# An antibody Fv against a bacterial S4 domain protein

The surface this antibody covers is a mix of strands, loops and helical turns, where charged side chains lie among leucines and prolines. It belongs to a bacterial RNA-binding S4 domain-containing protein.

Target: MPSSENETPPAQADRIDKWLWAVRVFKTRGLAADACRSGWVRVDEHAVKPAREVRAGEGVTVRQGLVTRTLRVVAIPRSRVGAKLVPEYCEELTPPGEFEQAREHRVQQVLARAPGAGRPTKRDRRALDRFLGRE

Starting Fv: VH: EVQLVQSGGGLVQPGRSLRLSCTASGFPFSVLGLSWVRQAPGKGLEWVGFILKVEDSVTTEYAASVKGRFTISRDDSKSIAYLQMNSLKTEDTAVYYCTRRNSDSSYWGQGTLVTVSS VL: DVVMTQSPLSLPVTPGEPASISCRSSQSLLAFNGVNLLDWYLQKPGQSPQLLIYLASVRASGVPDRFSGSGSGTDFTLKISRVEAEDVGVYYCMQNLGYRQVTFGPGTKVDIK

Computed backbone of the complex, before any changes:
């Protein structure tokens, strides 16, 4: 199905709750739909219903805990894709600092659970850094 | 390691055709957005076109300067993308790069010189 | 069509000096949730282009911290705090608003004087 030199790309659309699940933003389609209903998913700066269709080129904002992710729809898969293929369908435009701040906040939350905790030891921080993918 | 290795190119007369190849390794070729960018001698970078294949669907786009003359295609079994250049003009003389852009990374082939001269 | 311009087109520098390159676009590159879809590339003599900065201000992996990007909307700046000899080459800004239909600026040649 190669396009000719004069063809524009064909439009393809799907429900945003399905797309978010398919590109592994959410573990289940129900969780994606719940996020939409809770106002955590936005397109064109507006919260959207789970059935809102998205197309390639559109931007999607998803709040997941402490991180607000900014995504561009690259393509619409027919079903949930393997993790290695996600970047071919979903472009991550989230500034890296969003992820870093969320990791640091989670580290503080985990360390705050320790009884009598003051400042964490270097061993505790190194173990948490390794868990979070930090040096 | 992601690598894009190019082949083809050379000297051709105006009006003739040439096909460039770009062989990809180090990532799943079955899902590829891949672009061609050219650079005329002593000039800047100019986008030529783009191909994306998602499952059974193929999307291509071309710059106005080459639309109708150039065709981008791919052979997934060989992990190769092609730039077919027909009806070549002297102004098509350039180094041609294949390139792939992820969200935080950019990969470029080594470039292939195409010279269109009588 | 998005038109990209750069200033200056030629920038002779002395090693150790700062350098600043301006890029302007004919359309706002401010997109989803306040991100700017603007890249900076460096093409060293005889080499393919390499990514320096993406999202207007984020350094690519392995890029020294003497490089910084700033700006929003239609006006962007690349700064080199202390130019080194290895920074010689042509710097291009590139818009990615059109999704795979990109436009490069004309380039700024940085050279040692």
């Amino acid at each position: 199905m190669p396009s000719s030199e004069n063809e524009t790309p064909p439009a393809q659309a799907d429900r945003i709750d399905k797309w978010l699940w398919a590109v592994r933003v959410f573990k289940t389609r129900g969780l994606a739909a719940d996020a939409c209903r809770s106002g955590w998913v936005r397109v064109d700066e507006h919260a959207v219903k789970p059935a809102r269709e998205v197309r390639a080129g559109e931007g999607v904002t998803v709040r997941q805990g402490l991180v607000t992710r900014t995504l561009r729809v690259v393509a619409i898969p027919r079903s949930r894709v393997g993790a290695k293929l996600v970047p071919e369908y979903c472009e991550e435009l989230t500034p890296p600092g969003e992820f870093e701040q969320a990791r640091e906040h989670r580290v503080q939350q985990v360390l705050a659970r320790a009884p009598g905790a003051g400042r964490p030891t270097k061993r505790d921080r190194r173990a948490l850094d390794r868990f979070l993918g930090r040096e | 390691e992601v690598q894009l290795v190019q082949s083809g190119g050379g000297l051709v007369q105006p009006g003739r055709s040439l096909r460039l190849s770009c062989t990809a390794s180090g990532f799943p070729f079955s899902v590829l957005g891949l672009s061609w960018v050219r650079q005329a001698p002593g000039k800047g970078l100019e986008w030529v076109g783009f191909i994306l294949k998602v499952e059974d669907s193929v999307t291509t786009e071309y710059a106005a300067s080459v639309k109708g003359r150039f065709t981008i295609s791919r052979d997934d079994s060989k992990s190769i993308a092609y730039l077919q250049m027909n009806s070549l003009k002297t102004e098509d003389t350039a180094v041609y790069y294949c390139t792939r852009r992820n969200s935080d990374s950019s990969y470029w082939g080594q470039g292939t010189l195409v010279t269109v001269s009588s | 069509d998005v038109v990209m311009t750069q200033s200056p087109l030629s920038l002779p520098v002395t090693p150790g000096e700062p350098a600043s390159i301006s890029c302007r676009s004919s359309q706002s590159l401010l997109a989803f949730n306040g991100v700017n879809l603007l890249d900076w590339y460096l093409q060293k003599p005889g080499q393919s282009p390499q990514l320096l900065i993406y999202l207007a201000s984020v350094r690519a992996s392995g890029v020294p911290d003497r490089f910084s990007g700033s700006g929003s909307g239609t006006d962007f700046t690349l700064k080199i705090s202390r130019v080194e000899a290895e920074d010689v080459g042509v710097y291009y800004c590139m818009q990615n608003l059109g999704y795979r239909q990109v436009t490069f600026g004309p380039g700024t040649k940085v050279d040692i004087k």

Residues are numbered sequentially along each chain, not by an antibody convention. All structures and binding changes are computed, not measured, and reflect how a model rates each variant's interface. Each variant makes one substitution in the running best, initially the starting Fv.

## Contacts across both chains

Light-chain L55, in CDR-L2, rests against target L93. What does L55N do?

Prediction: The variant binds far worse, and no reliable pose emerges. Asparagine is close to leucine in size but polar, so it probably cannot sustain this hydrophobic contact.

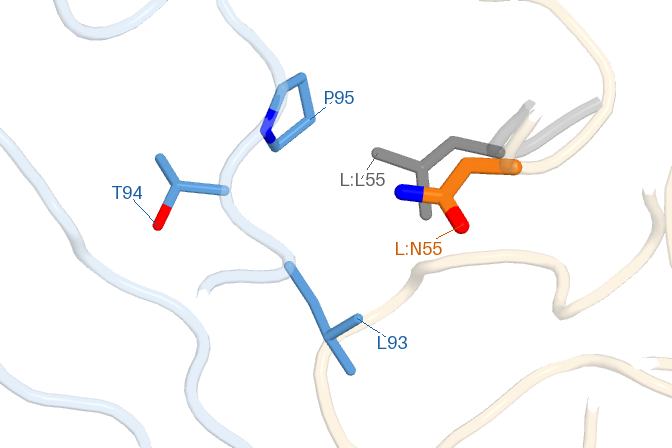
Light-chain L55N by target L93, T94 and P95, with the old side chain gray, the new one orange and the target blue. Dashes in these pictures mark polar contacts in a single prediction; some don't hold up in repeat predictions, and the text doesn't count them.

Light-chain R100, in CDR-L3, only grazes target V74. How does R100K fare?

Prediction: It ranks far lower, with no dependable placement on the target. Lysine keeps the positive charge, and so faint a contact does not explain the loss.

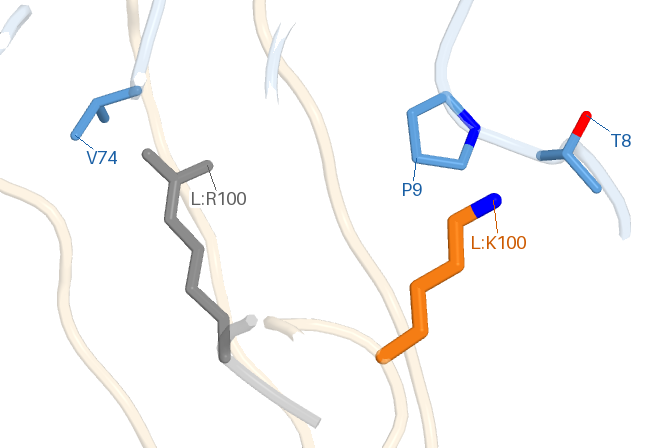
Light-chain R100K near target T8, P9 and V74.

Heavy-chain V31, in CDR-H1, lies against target L85 and E88. What follows from V31S?

Prediction: Binding is much worse, and the pose becomes uncertain. Serine likely offers too little nonpolar surface to cover the target's leucine.

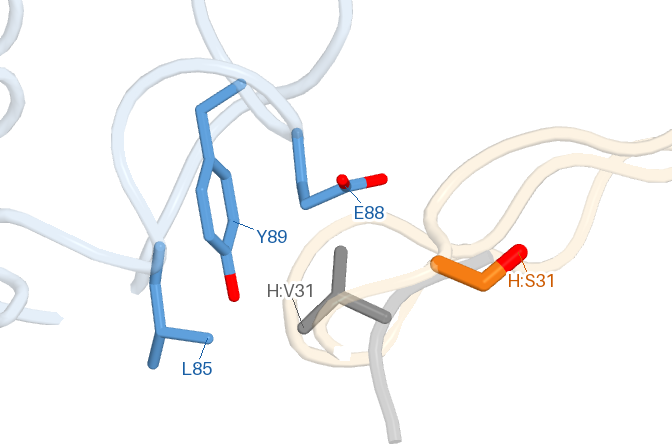
Heavy-chain V31S with target L85, E88 and Y89.

Heavy-chain R100, in CDR-H3, forms a salt bridge with target E88. What about R100L?

Prediction: This variant ranks far below the running best and has no trustworthy pose. Leucine cannot pair with a carboxylate, so the lost bridge is the likely cause.

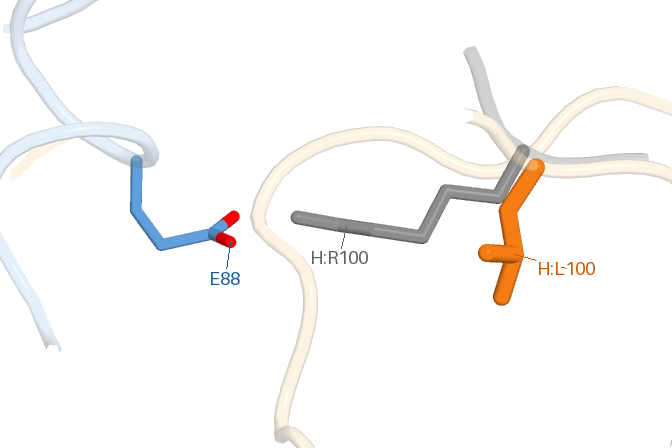
Heavy-chain R100L opposite target E88.

Light-chain V58, in CDR-L2, sits against target P96. How does V58F compare?

Prediction: It binds far worse, and the model cannot settle on a complex. Both residues are hydrophobic, which suggests that the ring is too large or the wrong shape for this spot.

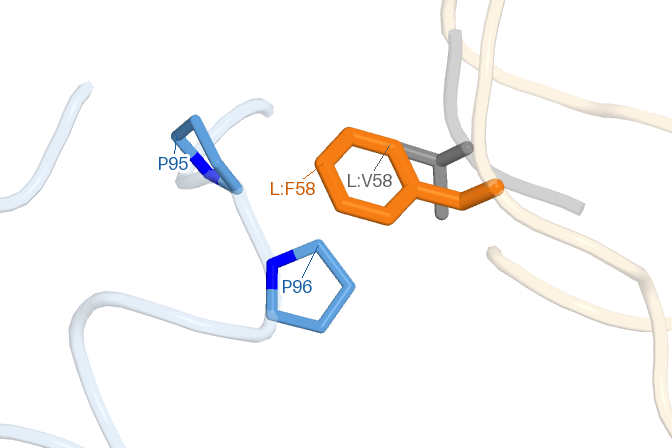
Light-chain V58F beside target P95 and P96.

Heavy-chain E55, in CDR-H2, leans on target R78, forms a salt bridge with it and hydrogen-bonds to its backbone. What happens with E55G?

Prediction: The ranking hardly moves, and the starting Fv remains the running best. Glycine makes no lasting target contact, and heavy-chain D56 also loses its bridge to R78. These pairings apparently add little, perhaps because water competes for the charges.

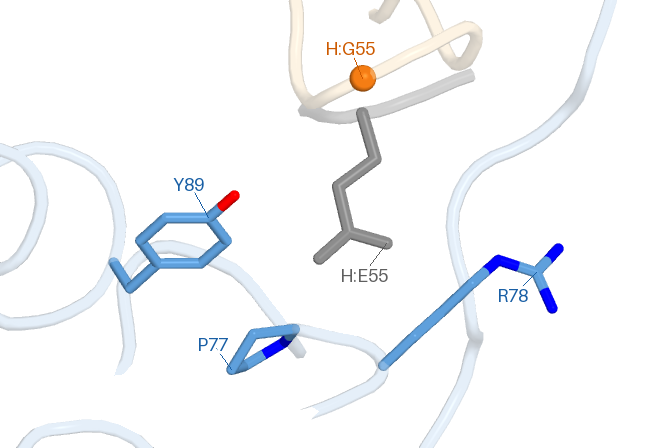
Heavy-chain E55G near target P77, R78 and Y89.

## The target's strands and the helical turn at E88

Light-chain N96, in CDR-L3, hydrogen-bonds through its backbone to target R72. What is the effect of N96E?

Prediction: The variant is predicted to bind much worse, with no clear pose. A glutamate might seem to suit R72, but target E91 is also nearby and may repel it.

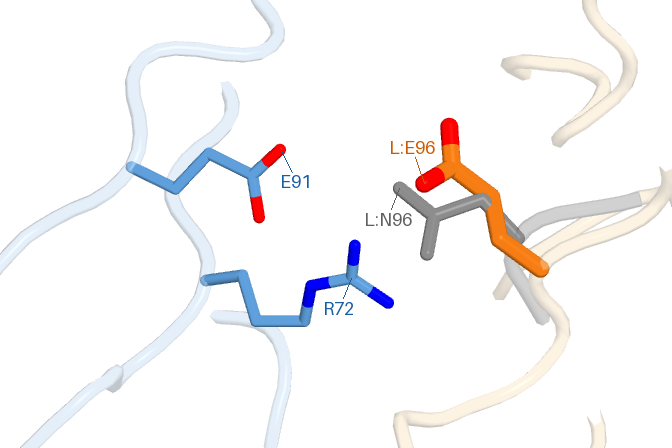
Light-chain N96E with target R72 and E91.

Light-chain N33, in CDR-L1, presses against target T70 and hydrogen-bonds to it. Where does N33G rank?

Prediction: It ranks higher and becomes the running best. Glycine only brushes target E45, T61 and T70, while light-chain F32 loses contact with target E58. Removing the side chain may relieve crowding or let the loop bend more easily, outweighing the lost hydrogen bond.

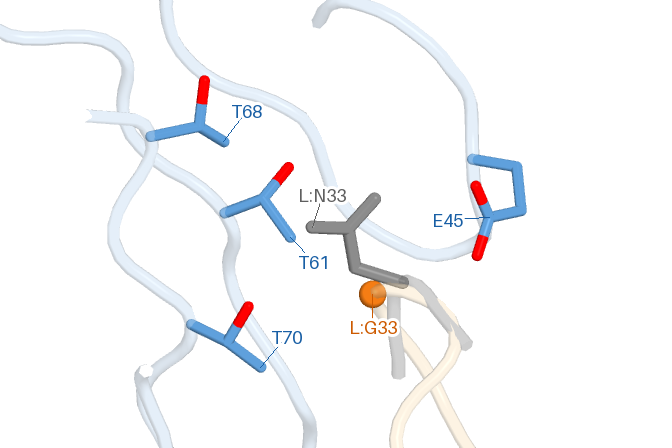
Light-chain N33G among target E45, T61, T68 and T70.

Heavy-chain L32, in CDR-H1, makes only glancing contact with target E88. What does L32D bring?

Prediction: Far worse binding, and no convincing pose. Aspartate would put a negative charge near the target's glutamate, though losing the leucine could also unsettle the antibody's own loop.

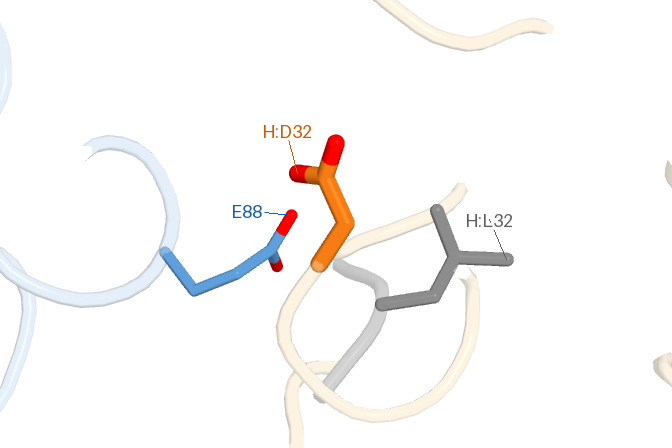
Heavy-chain L32D near target E88.

In the running best, light-chain N96 has a second hydrogen bond to target R72 alongside its backbone one. How does N96R fare?

Prediction: The variant binds better and is carried forward, together with light-chain N33G. Arginine keeps the backbone bond and forms a salt bridge with target E91, and light-chain Y99 comes to rest on R72. The bridge plausibly outweighs having two arginines close together. E91 as the deciding neighbour would also fit glutamate's poor showing here.

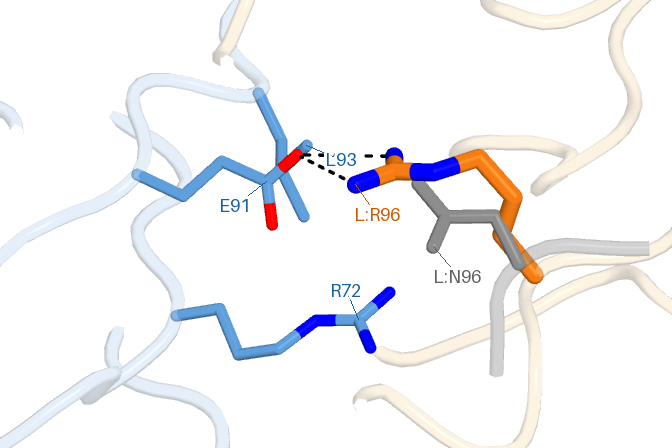
Light-chain N96R with target R72, E91 and L93.

## Around target R78, R72 and L93

Heavy-chain E55 still has its salt bridge, backbone hydrogen bond and packing with target R78. What does E55D do?

Prediction: Binding is essentially unchanged, and glutamate stays. The shorter aspartate keeps the bridge and packing but loses the hydrogen bond, which seems dispensable, as the glycine variant suggests.

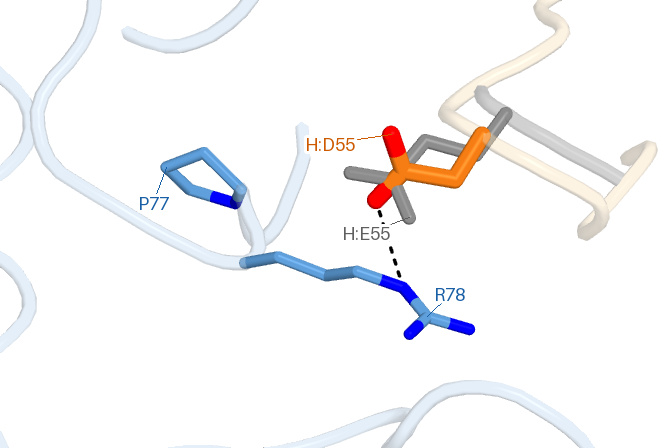
Heavy-chain E55D beside target P77 and R78.

Light-chain L37, in CDR-L1, nestles against target L93. How does L37F compare?

Prediction: It ranks lower. Phenylalanine touches both L93 and R72 on the target, and heavy-chain S103 gains contact with target E91, but light-chain V35 comes away from target P95. The larger ring may gain its contacts at the expense of the surrounding fit.

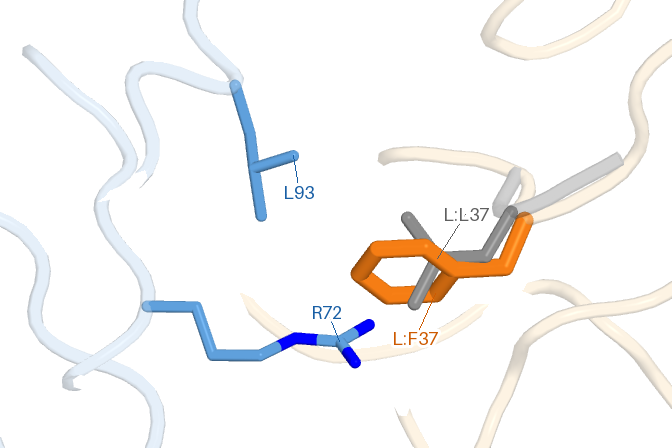
Light-chain L37F with target R72 and L93.

Light-chain Y99, in CDR-L3, lies against target R72. What comes of Y99P?

Prediction: This variant binds worse. Proline holds no consistent target contact, the pose shifts, and heavy-chain V54 parts from target Y89. An aromatic ring is a good partner for arginine, so its loss may be responsible, as may proline's constraint on the backbone.

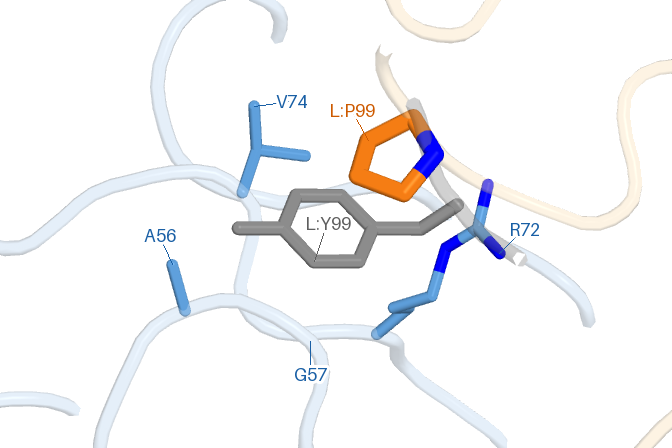
Light-chain Y99P near target A56, G57, R72 and V74.

## The loop tips and neighbouring framework

Light-chain G33 now hydrogen-bonds through its backbone to target E45. What happens with G33L?

Prediction: The ranking falls far below the running best, and no reliable pose is found. With glycine ahead of both asparagine and leucine, this position probably needs either minimal bulk or glycine's backbone freedom.

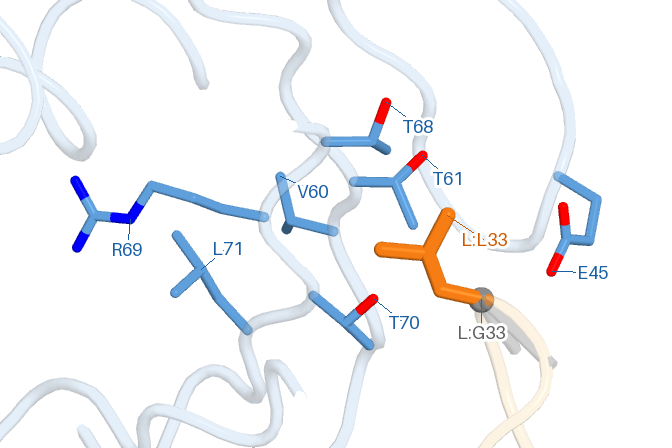
Light-chain G33L among target E45, T61, T68 and T70.

Heavy-chain E55 remains paired with the side chain and backbone of target R78. What about E55S?

Prediction: It binds about as well as the running best, which stays in place. Serine scarcely reaches R78. Since glycine, aspartate and serine all match glutamate, neither charge nor length appears to matter much here.

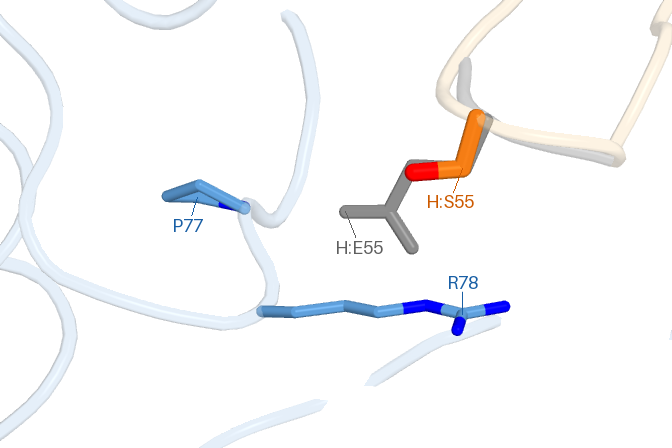
Heavy-chain E55S next to target P77 and R78.

Light-chain Y54, a framework residue just before CDR-L2, lightly touches target P96. Where does Y54S rank?

Prediction: It ranks lower. Serine has no stable target contact, and the pose moves. Heavy-chain S30, K53 and V54 meet target E7, P9 and Q12, respectively, while V54 leaves target Y89 and heavy-chain E55 loses its packing and backbone bond with target R78. Tyrosine's faint contact explains little of this, but its ring may brace neighbouring loops.

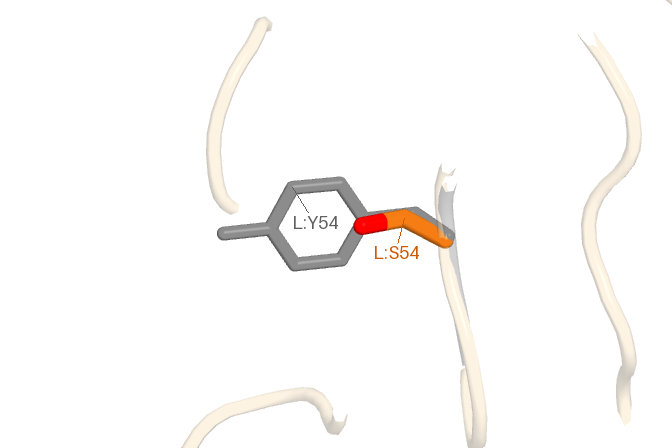
Light-chain Y54S, with no target residue close enough to be drawn.

## The whole interface

The best design carries light-chain N33G and N96R. It is predicted to bind far better than the starting Fv, and its modelled interface is moderately confident.

Final Fv: VH: EVQLVQSGGGLVQPGRSLRLSCTASGFPFSVLGLSWVRQAPGKGLEWVGFILKVEDSVTTEYAASVKGRFTISRDDSKSIAYLQMNSLKTEDTAVYYCTRRNSDSSYWGQGTLVTVSS VL: DVVMTQSPLSLPVTPGEPASISCRSSQSLLAFGGVNLLDWYLQKPGQSPQLLIYLASVRASGVPDRFSGSGSGTDFTLKISRVEAEDVGVYYCMQRLGYRQVTFGPGTKVDIK

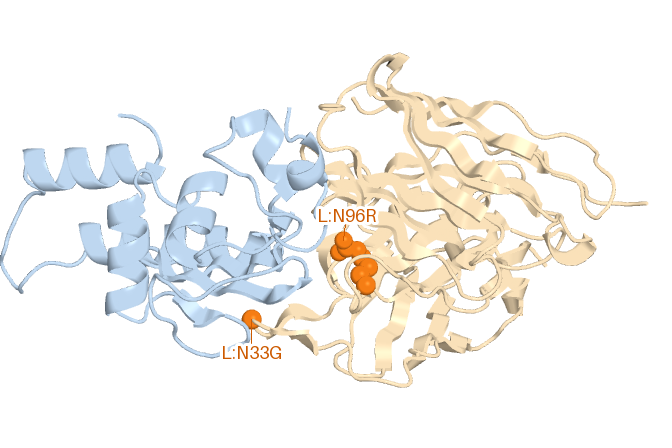
The final complex, with the target pale blue, the binder pale orange and the changed side chains as orange spheres.

The predictions favor positive partners for two of the target's glutamates: heavy-chain R100 for E88 and light-chain R96 for E91. They disfavor acidic residues at heavy-chain 32 and light-chain 96, near those same glutamates.

On the target's nonpolar patches, they favor aliphatic side chains: light-chain L37 and L55 on L93, light-chain V58 on P96, and heavy-chain V31 by the helical turn carrying L85, E88 and Y89. Both the polar and the aromatic replacements tried at these sites rank lower.

Light-chain 33, near target E45 and T70, does best as glycine, and light-chain 99 prefers tyrosine to proline against target R72. Light-chain F32 touches a broad patch there, including target T70, R72 and L93, but is untested. Light-chain Y54 and R100 are worth keeping despite their faint contacts, whereas heavy-chain 55, opposite target R78, tolerates every replacement tried.